Mutations in a nanobody designed against a Pseudomonas DUF2188 domain-containing protein

Target sequence: MNTYRIERTSTGWAMFRARNTRPTIEAFTKEELITMAAELLAGKNASIRIKNTNGTFQELRLQTWREESPDREGQIQETRR

Starting nanobody, numbered sequentially along the chain: QVQLVESGGGLVQAGDSLRLSCAASGRTSSRTVMGWFRQALGKEREFVAVIVWSDGSTYYTDSVKGRFTISRDNAKNTVYLQMNSLKPEDTAVYYCARLDLDRYSGGVFRILNIYWGQGTQVTVSS

Co-folded model of the target and the binder:
Amino acid sequence: MNTYRIERTSTGWAMFRARNTRPTIEAFTKEELITMAAELLAGKNASIRIKNTNGTFQELRLQTWREESPDREGQIQETRR
Amino acid sequence: QVQLVESGGGLVQAGDSLRLSCAASGRTSSRTVMGWFRQALGKEREFVAVIVWSDGSTYYTDSVKGRFTISRDNAKNTVYLQMNSLKPEDTAVYYCARLDLDRYSGGVFRILNIYWGQGTQVTVSS
Repeated sequence: MNTYRIERTSTGWAMFRARNTRPTIEAFTKEELITMAAELLAGKNASIRIKNTNGTFQELRLQTWREESPDREGQIQETRR
Repeated sequence: QVQLVESGGGLVQAGDSLRLSCAASGRTSSRTVMGWFRQALGKEREFVAVIVWSDGSTYYTDSVKGRFTISRDNAKNTVYLQMNSLKPEDTAVYYCARLDLDRYSGGVFRILNIYWGQGTQVTVSS
């Protein structure tokens, strides 16, 4: 299971893999870190738990294009080839 | 210099739908992630959804999954957020964001720039 957590640090924000104490990535803001994490984990099955500054949590789950492919709705390849 | 222009917010009733748009000026750099964050009155800004420009991968916060869909139009440098089954707790200012990254050898990323829109208000009454 690919599980990550995002937490505030003394210098900004960091993402840690599962139980690791060393950050996988760091950024100055939560929003920068979340968007970096999305790029890093693109195409992977992962879940991310974000600990907000007030102690509440926000869960983030991967949804890949392969799982949501529009081809399921009747693929239209109408361009002349 | 990148500018983000948001549109589509408004006042609606619970159960209604809205579609937000965010058009980015300027060229896409080597790696771009675009998406939406929101901030309700008295709360910190929270993640809603993002799309990775290179391969179209999407991520959603759990509270909107199944109701919100993020999509893109590469030709127009535009990202959309389709918001269905809106609830009063979705009330917030919605911000479009664009993060441009640079890659180094070994998979390390550097943030080149982050850009924010001015925000568009979405208000959902019960």

None of these binders was made or assayed, so every structure and outcome described here is a prediction.

The starting nanobody served as the reference, and the first variant carried G56->I in CDR2. The starting design could not be placed reliably on the target, so G56 had no contacts to assign. Computed binding stayed about level. The isoleucine left the placement just as uncertain, and the mutation was not kept.

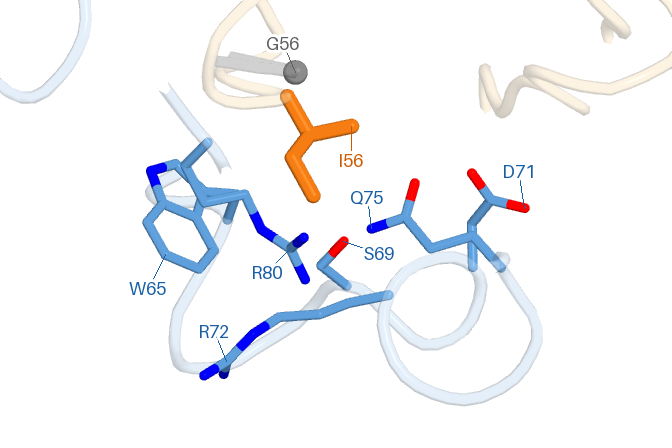
G56->I near target W65, R72 and Q75, with the old side chain in gray, the new one in orange and target residues in blue. In every panel, a dashed line is a polar contact in that particular model; the description keeps to bonds found in a majority of the models.

V50->N in CDR2 was paired with L99->Y in CDR3, again at positions without known contacts. The pair underperformed in silico and was dropped. Both mutations put polar groups on previously aliphatic positions, but with the binding mode still unresolved, the loss could not be traced to either one or to any contact.

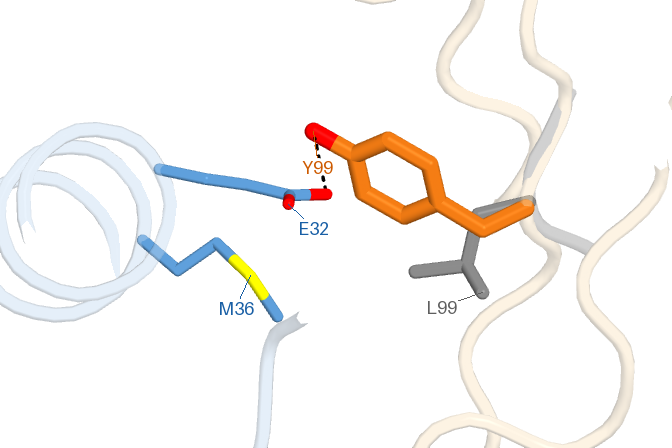
L99->Y, shown with target E32 and M36.

Another variant combined G56->M and S57->A, neighbors in CDR2 whose target partners were undetermined. Computed binding went down, and the starting design remained the reference. No dependable binding mode emerged. The loss of glycine's flexibility or serine's hydroxyl may have mattered, although isoleucine had been tolerated at 56 and the two mutations were not separated.

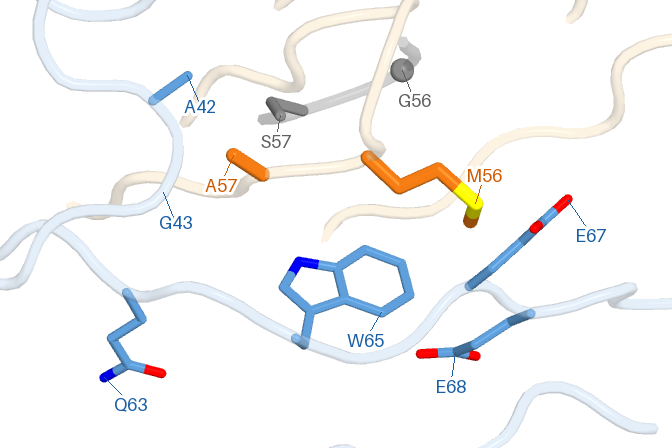
G56->M and S57->A with target A42, G43, Q63 and W65.

In CDR1, R31->T exchanged a long, positive side chain with no assignable partner for a short, neutral one. The variant performed much like the reference in silico. T31 only grazed target E39, apparently too little to matter, and arginine was retained.

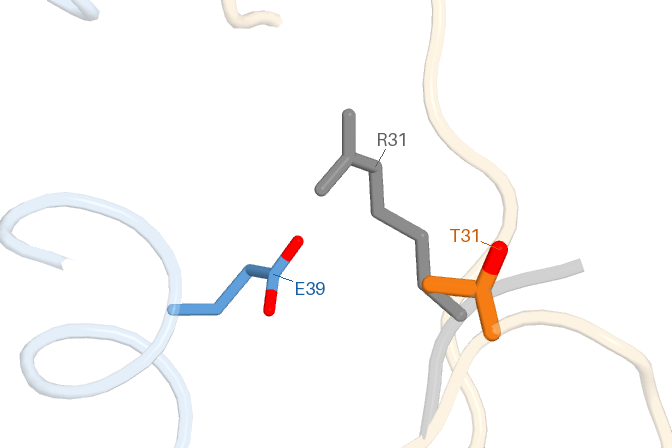
R31->T beside target E39.

L112->N replaced a hydrophobic CDR3 residue, whose relation to the target was likewise unknown, with a polar one of similar size. This was predicted to stabilize the complex, and the variant became the reference. The nanobody now had a defined position on the target, yet N112 itself made no consistent contact. The benefit was presumably indirect, perhaps through the conformation of CDR3.

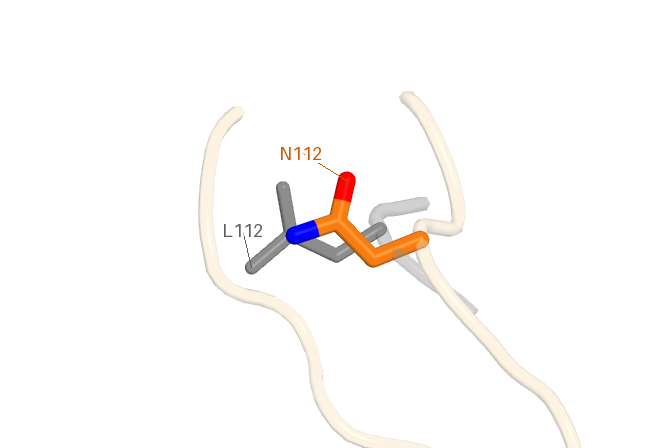
L112->N, with no target residue close enough to be drawn.

In the new reference, binder L99 rested against T35 on the target's helix, and L99->F enlarged it to an aromatic ring. Computed binding hardly moved. F99 reached target E31 and E32 as well as T35, and binder F109 gained contact with E39. However, binder V33 lost its contact with E39, and I114 lost its contact with E31. The gains and losses may have offset each other, and leucine stayed.

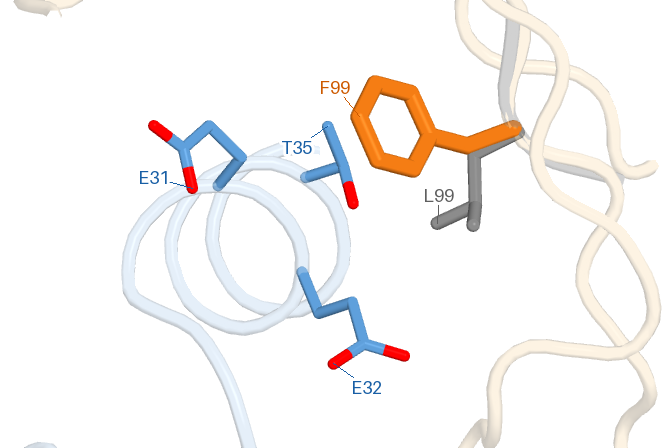
L99->F with target E31, E32 and T35.

R110->I removed a positive charge from CDR3 at a residue that had no lasting contact with the target. The variant underperformed by a wide margin in silico and was discarded. It could no longer be positioned with confidence. Direct contacts did not explain this, though the arginine may have supported the loop's shape or complemented the acidic target surface from a distance.

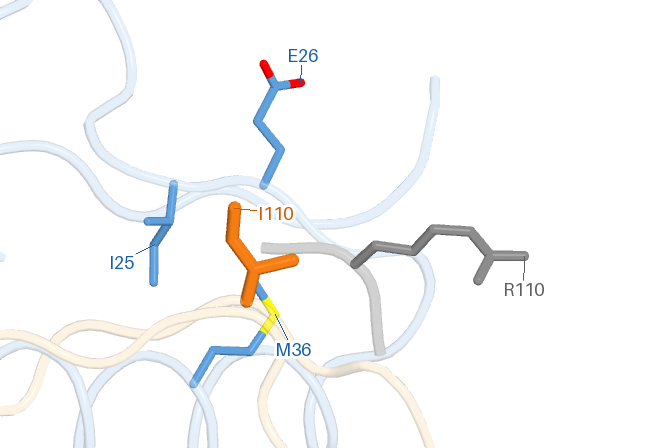
R110->I near target I25, E26 and M36.

Binder V33 in CDR1 lay against target T35 and E39, and V33->R put a long cationic side chain in its place. This was predicted to destabilize the complex severely, so valine was kept. The defined binding mode disappeared. A nearby glutamate might seem to invite arginine, but the site probably had room only for something compact against the helix.

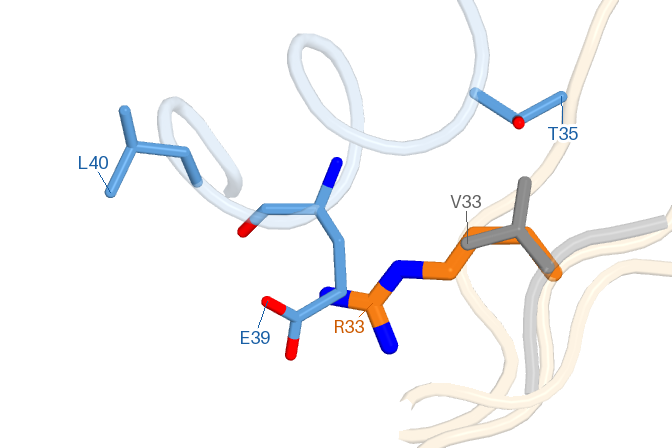
V33->R with target T35, E39 and L40.

G107->S added a small polar side chain at a CDR3 position that did not regularly touch the target. Computed binding was essentially unchanged, and the reference stood. S107 was similarly unengaged, and a new contact between binder framework residue R45 and target E31 brought no evident benefit.

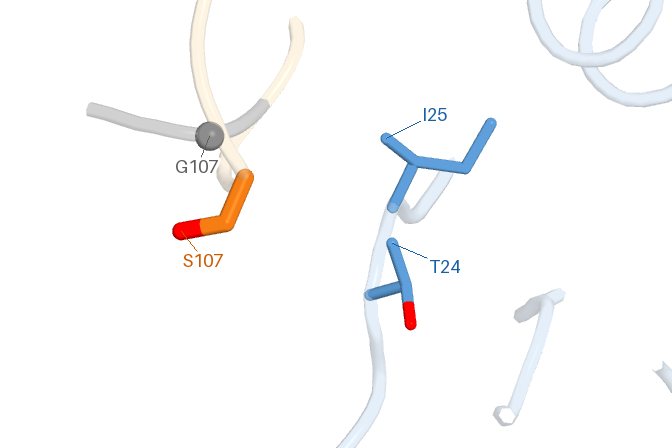
G107->S near target T24 and I25.

The same noncontacting glycine was then given a larger, hydrophobic side chain with G107->L. In silico, this variant was on a par with the reference and was not adopted. L107 found no steady partner. Elsewhere, binder R45 and R110 formed salt bridges with target E31 and E26, respectively, and binder N113 made a backbone hydrogen bond to E32. Binder Y60 meanwhile lost its backbone pairing with target R61 and its packing against Q63, which plausibly canceled those gains.

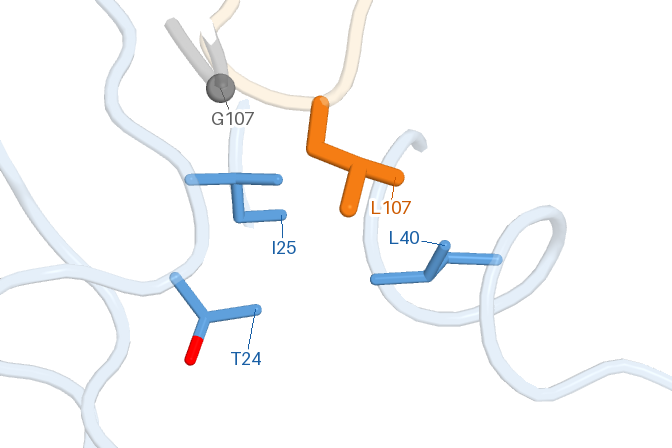
G107->L near target T24, I25 and L40.

Y59->M altered a CDR2 tyrosine that packed against target A38, L60 and L62 and hydrogen-bonded to the backbone of L41 and A42. Computed binding went up sharply, and this variant became the reference. M59 kept the hydrophobic contacts while giving up the hydrogen bonds, and binder Y60 no longer leaned on target Q63. A flexible, nonpolar methionine probably fitted this patch between the target's helix and strand better than a rigid ring with a hydroxyl to accommodate.

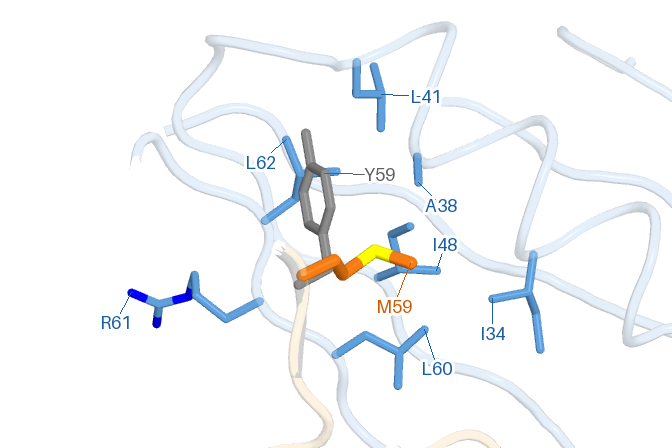
Y59->M among target I34, A38, L41, I48, L60 and L62.

Also in CDR2, S54->P changed a serine that had no persistent target contact. The variant underperformed the reference in silico and was set aside. P54 did not engage the target either, so the cost may have come from proline restricting the loop's backbone or removing an amide hydrogen.

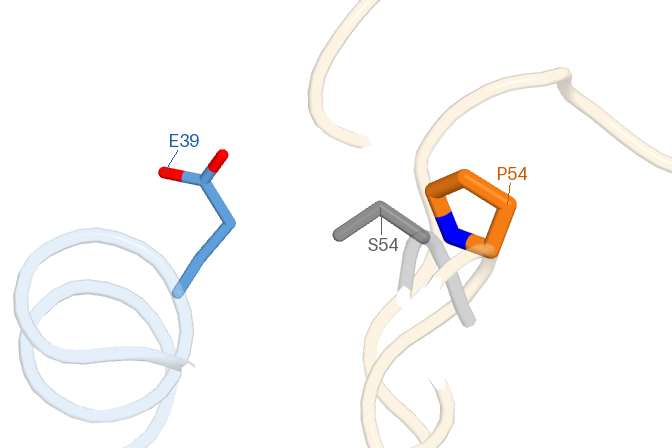
S54->P near target E39.

Binder L101 in CDR3 sat against target E39, and L101->Y introduced a ring able to donate a hydrogen bond. The mutation was predicted to destabilize the complex and was not carried forward. Y101 did hydrogen-bond to E39 while still packing against it. Binder R103 also gained a salt bridge to E39, and F109 met target M36, but binder R31 lost its own salt bridge to E39. The bulkier ring may have displaced a better arrangement around that glutamate.

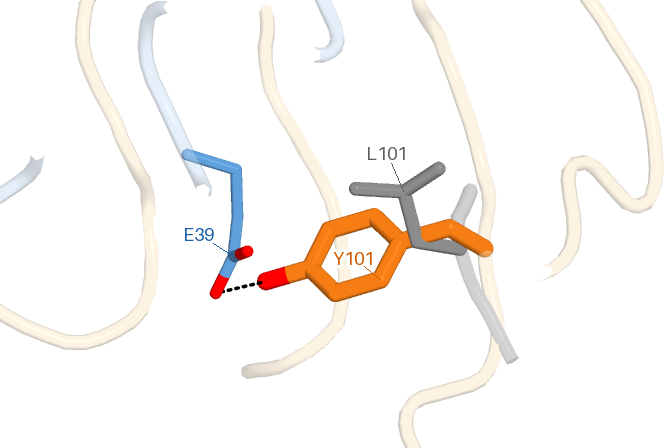
L101->Y beside target E39.

D55->S and T58->I were introduced together in CDR2. D55 had only brushed target A42 and G43, while T58 was hydrogen-bonded to target Q63, backbone to backbone. The double variant outperformed the reference in silico and replaced it. I58 preserved the backbone bond and added side-chain packing against Q63, and S55 lightly touched A42. The extra packing could have helped, as could removing a negative charge near an acidic surface, but neither mutation was tried alone.

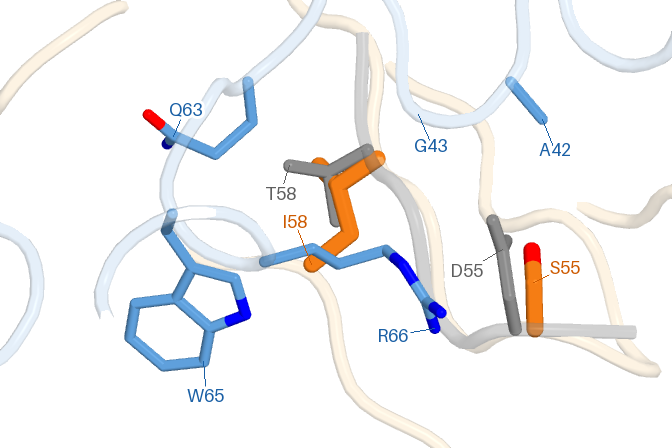
D55->S and T58->I with target A42, G43, Q63, W65 and R66.

G107->S was revisited on this background, where the glycine still lacked a stable target contact. Once more, computed binding showed no real change. Serine made no contact of its own, consistent with a tolerant position outside the interface, and glycine remained.

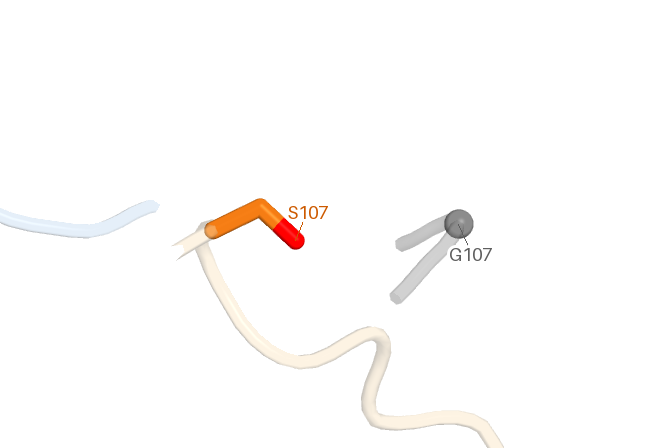
G107->S, with no target residue within drawing range.

I58->V in CDR2 was combined with V108->L in CDR3. I58 had both packed against target Q63 and bonded to its backbone, whereas V108 had no regular partner. Computed binding fell steeply, and the pair was rejected. V58 retained the backbone bond but lost the packing, and L108 remained unengaged. The nanobody also shifted on the target, and binder V33 lost contact with E39. The shorter residue at 58, a CDR3 rearrangement caused by L108, or both could have been responsible.

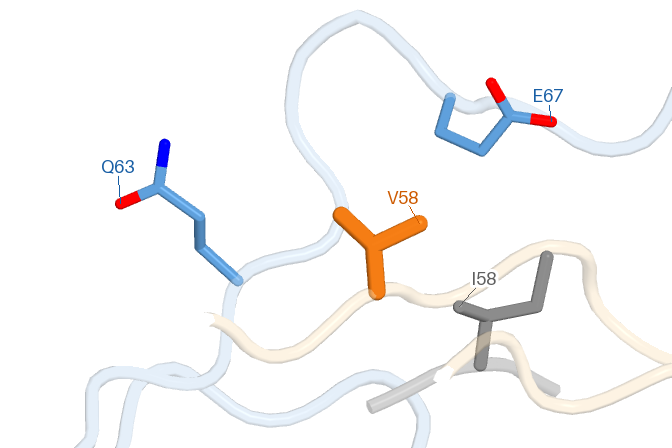
I58->V with target Q63 and E67.

The best design overall carried D55->S, T58->I, Y59->M and L112->N. It far outperformed the starting nanobody in silico, and its interface was predicted with confidence.

Final sequence: QVQLVESGGGLVQAGDSLRLSCAASGRTSSRTVMGWFRQALGKEREFVAVIVWSSGSIMYTDSVKGRFTISRDNAKNTVYLQMNSLKPEDTAVYYCARLDLDRYSGGVFRINNIYWGQGTQVTVSS

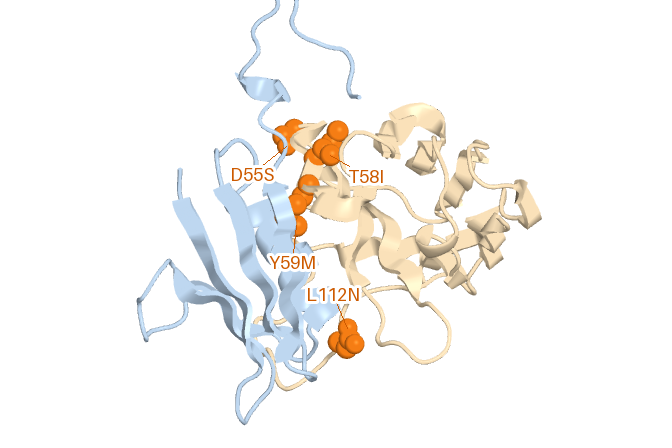
The final complex, with the target in pale blue, the binder in pale orange and side chains that differ from the start as orange spheres.

For this target, the predictions favor a nanobody that covers the helix from K30 to E39 and pairs with the strand edge around Q58 to Q63. Between them, target A38, I48, L60 and L62 appear to suit a flexible hydrophobic residue, with methionine preferred to tyrosine at binder 59. Along the strand, binder I58, Y60 and D62 made backbone hydrogen bonds to target Q63, R61 and E59, respectively. Isoleucine at 58 added packing, though its effect was never isolated.

On the helix, the predictions favor aliphatic side chains at binder 33 and 101, while 99 accepted leucine or phenylalanine. Binder V52 covered target A38, E39 and A42, and F37, F47, I114 and W116 packed around target E31 and I34. Salt bridges joined binder R31 to target E39, R45 to E31, and E44 to K30. Apart from R31, whose replacement was neutral in the starting design, those residues were never varied, so their importance rests on the modelled structure alone.

Away from direct contact, the predictions favor asparagine at binder 112 and arginine at 110, and are indifferent among glycine, serine and leucine at 107. They argue against arginine at 33, proline at 54, tyrosine at 101, isoleucine at 110 and the pairing of V58 with L108. Extra hydrogen bonds and salt bridges did not raise computed binding when they came at the expense of existing contacts.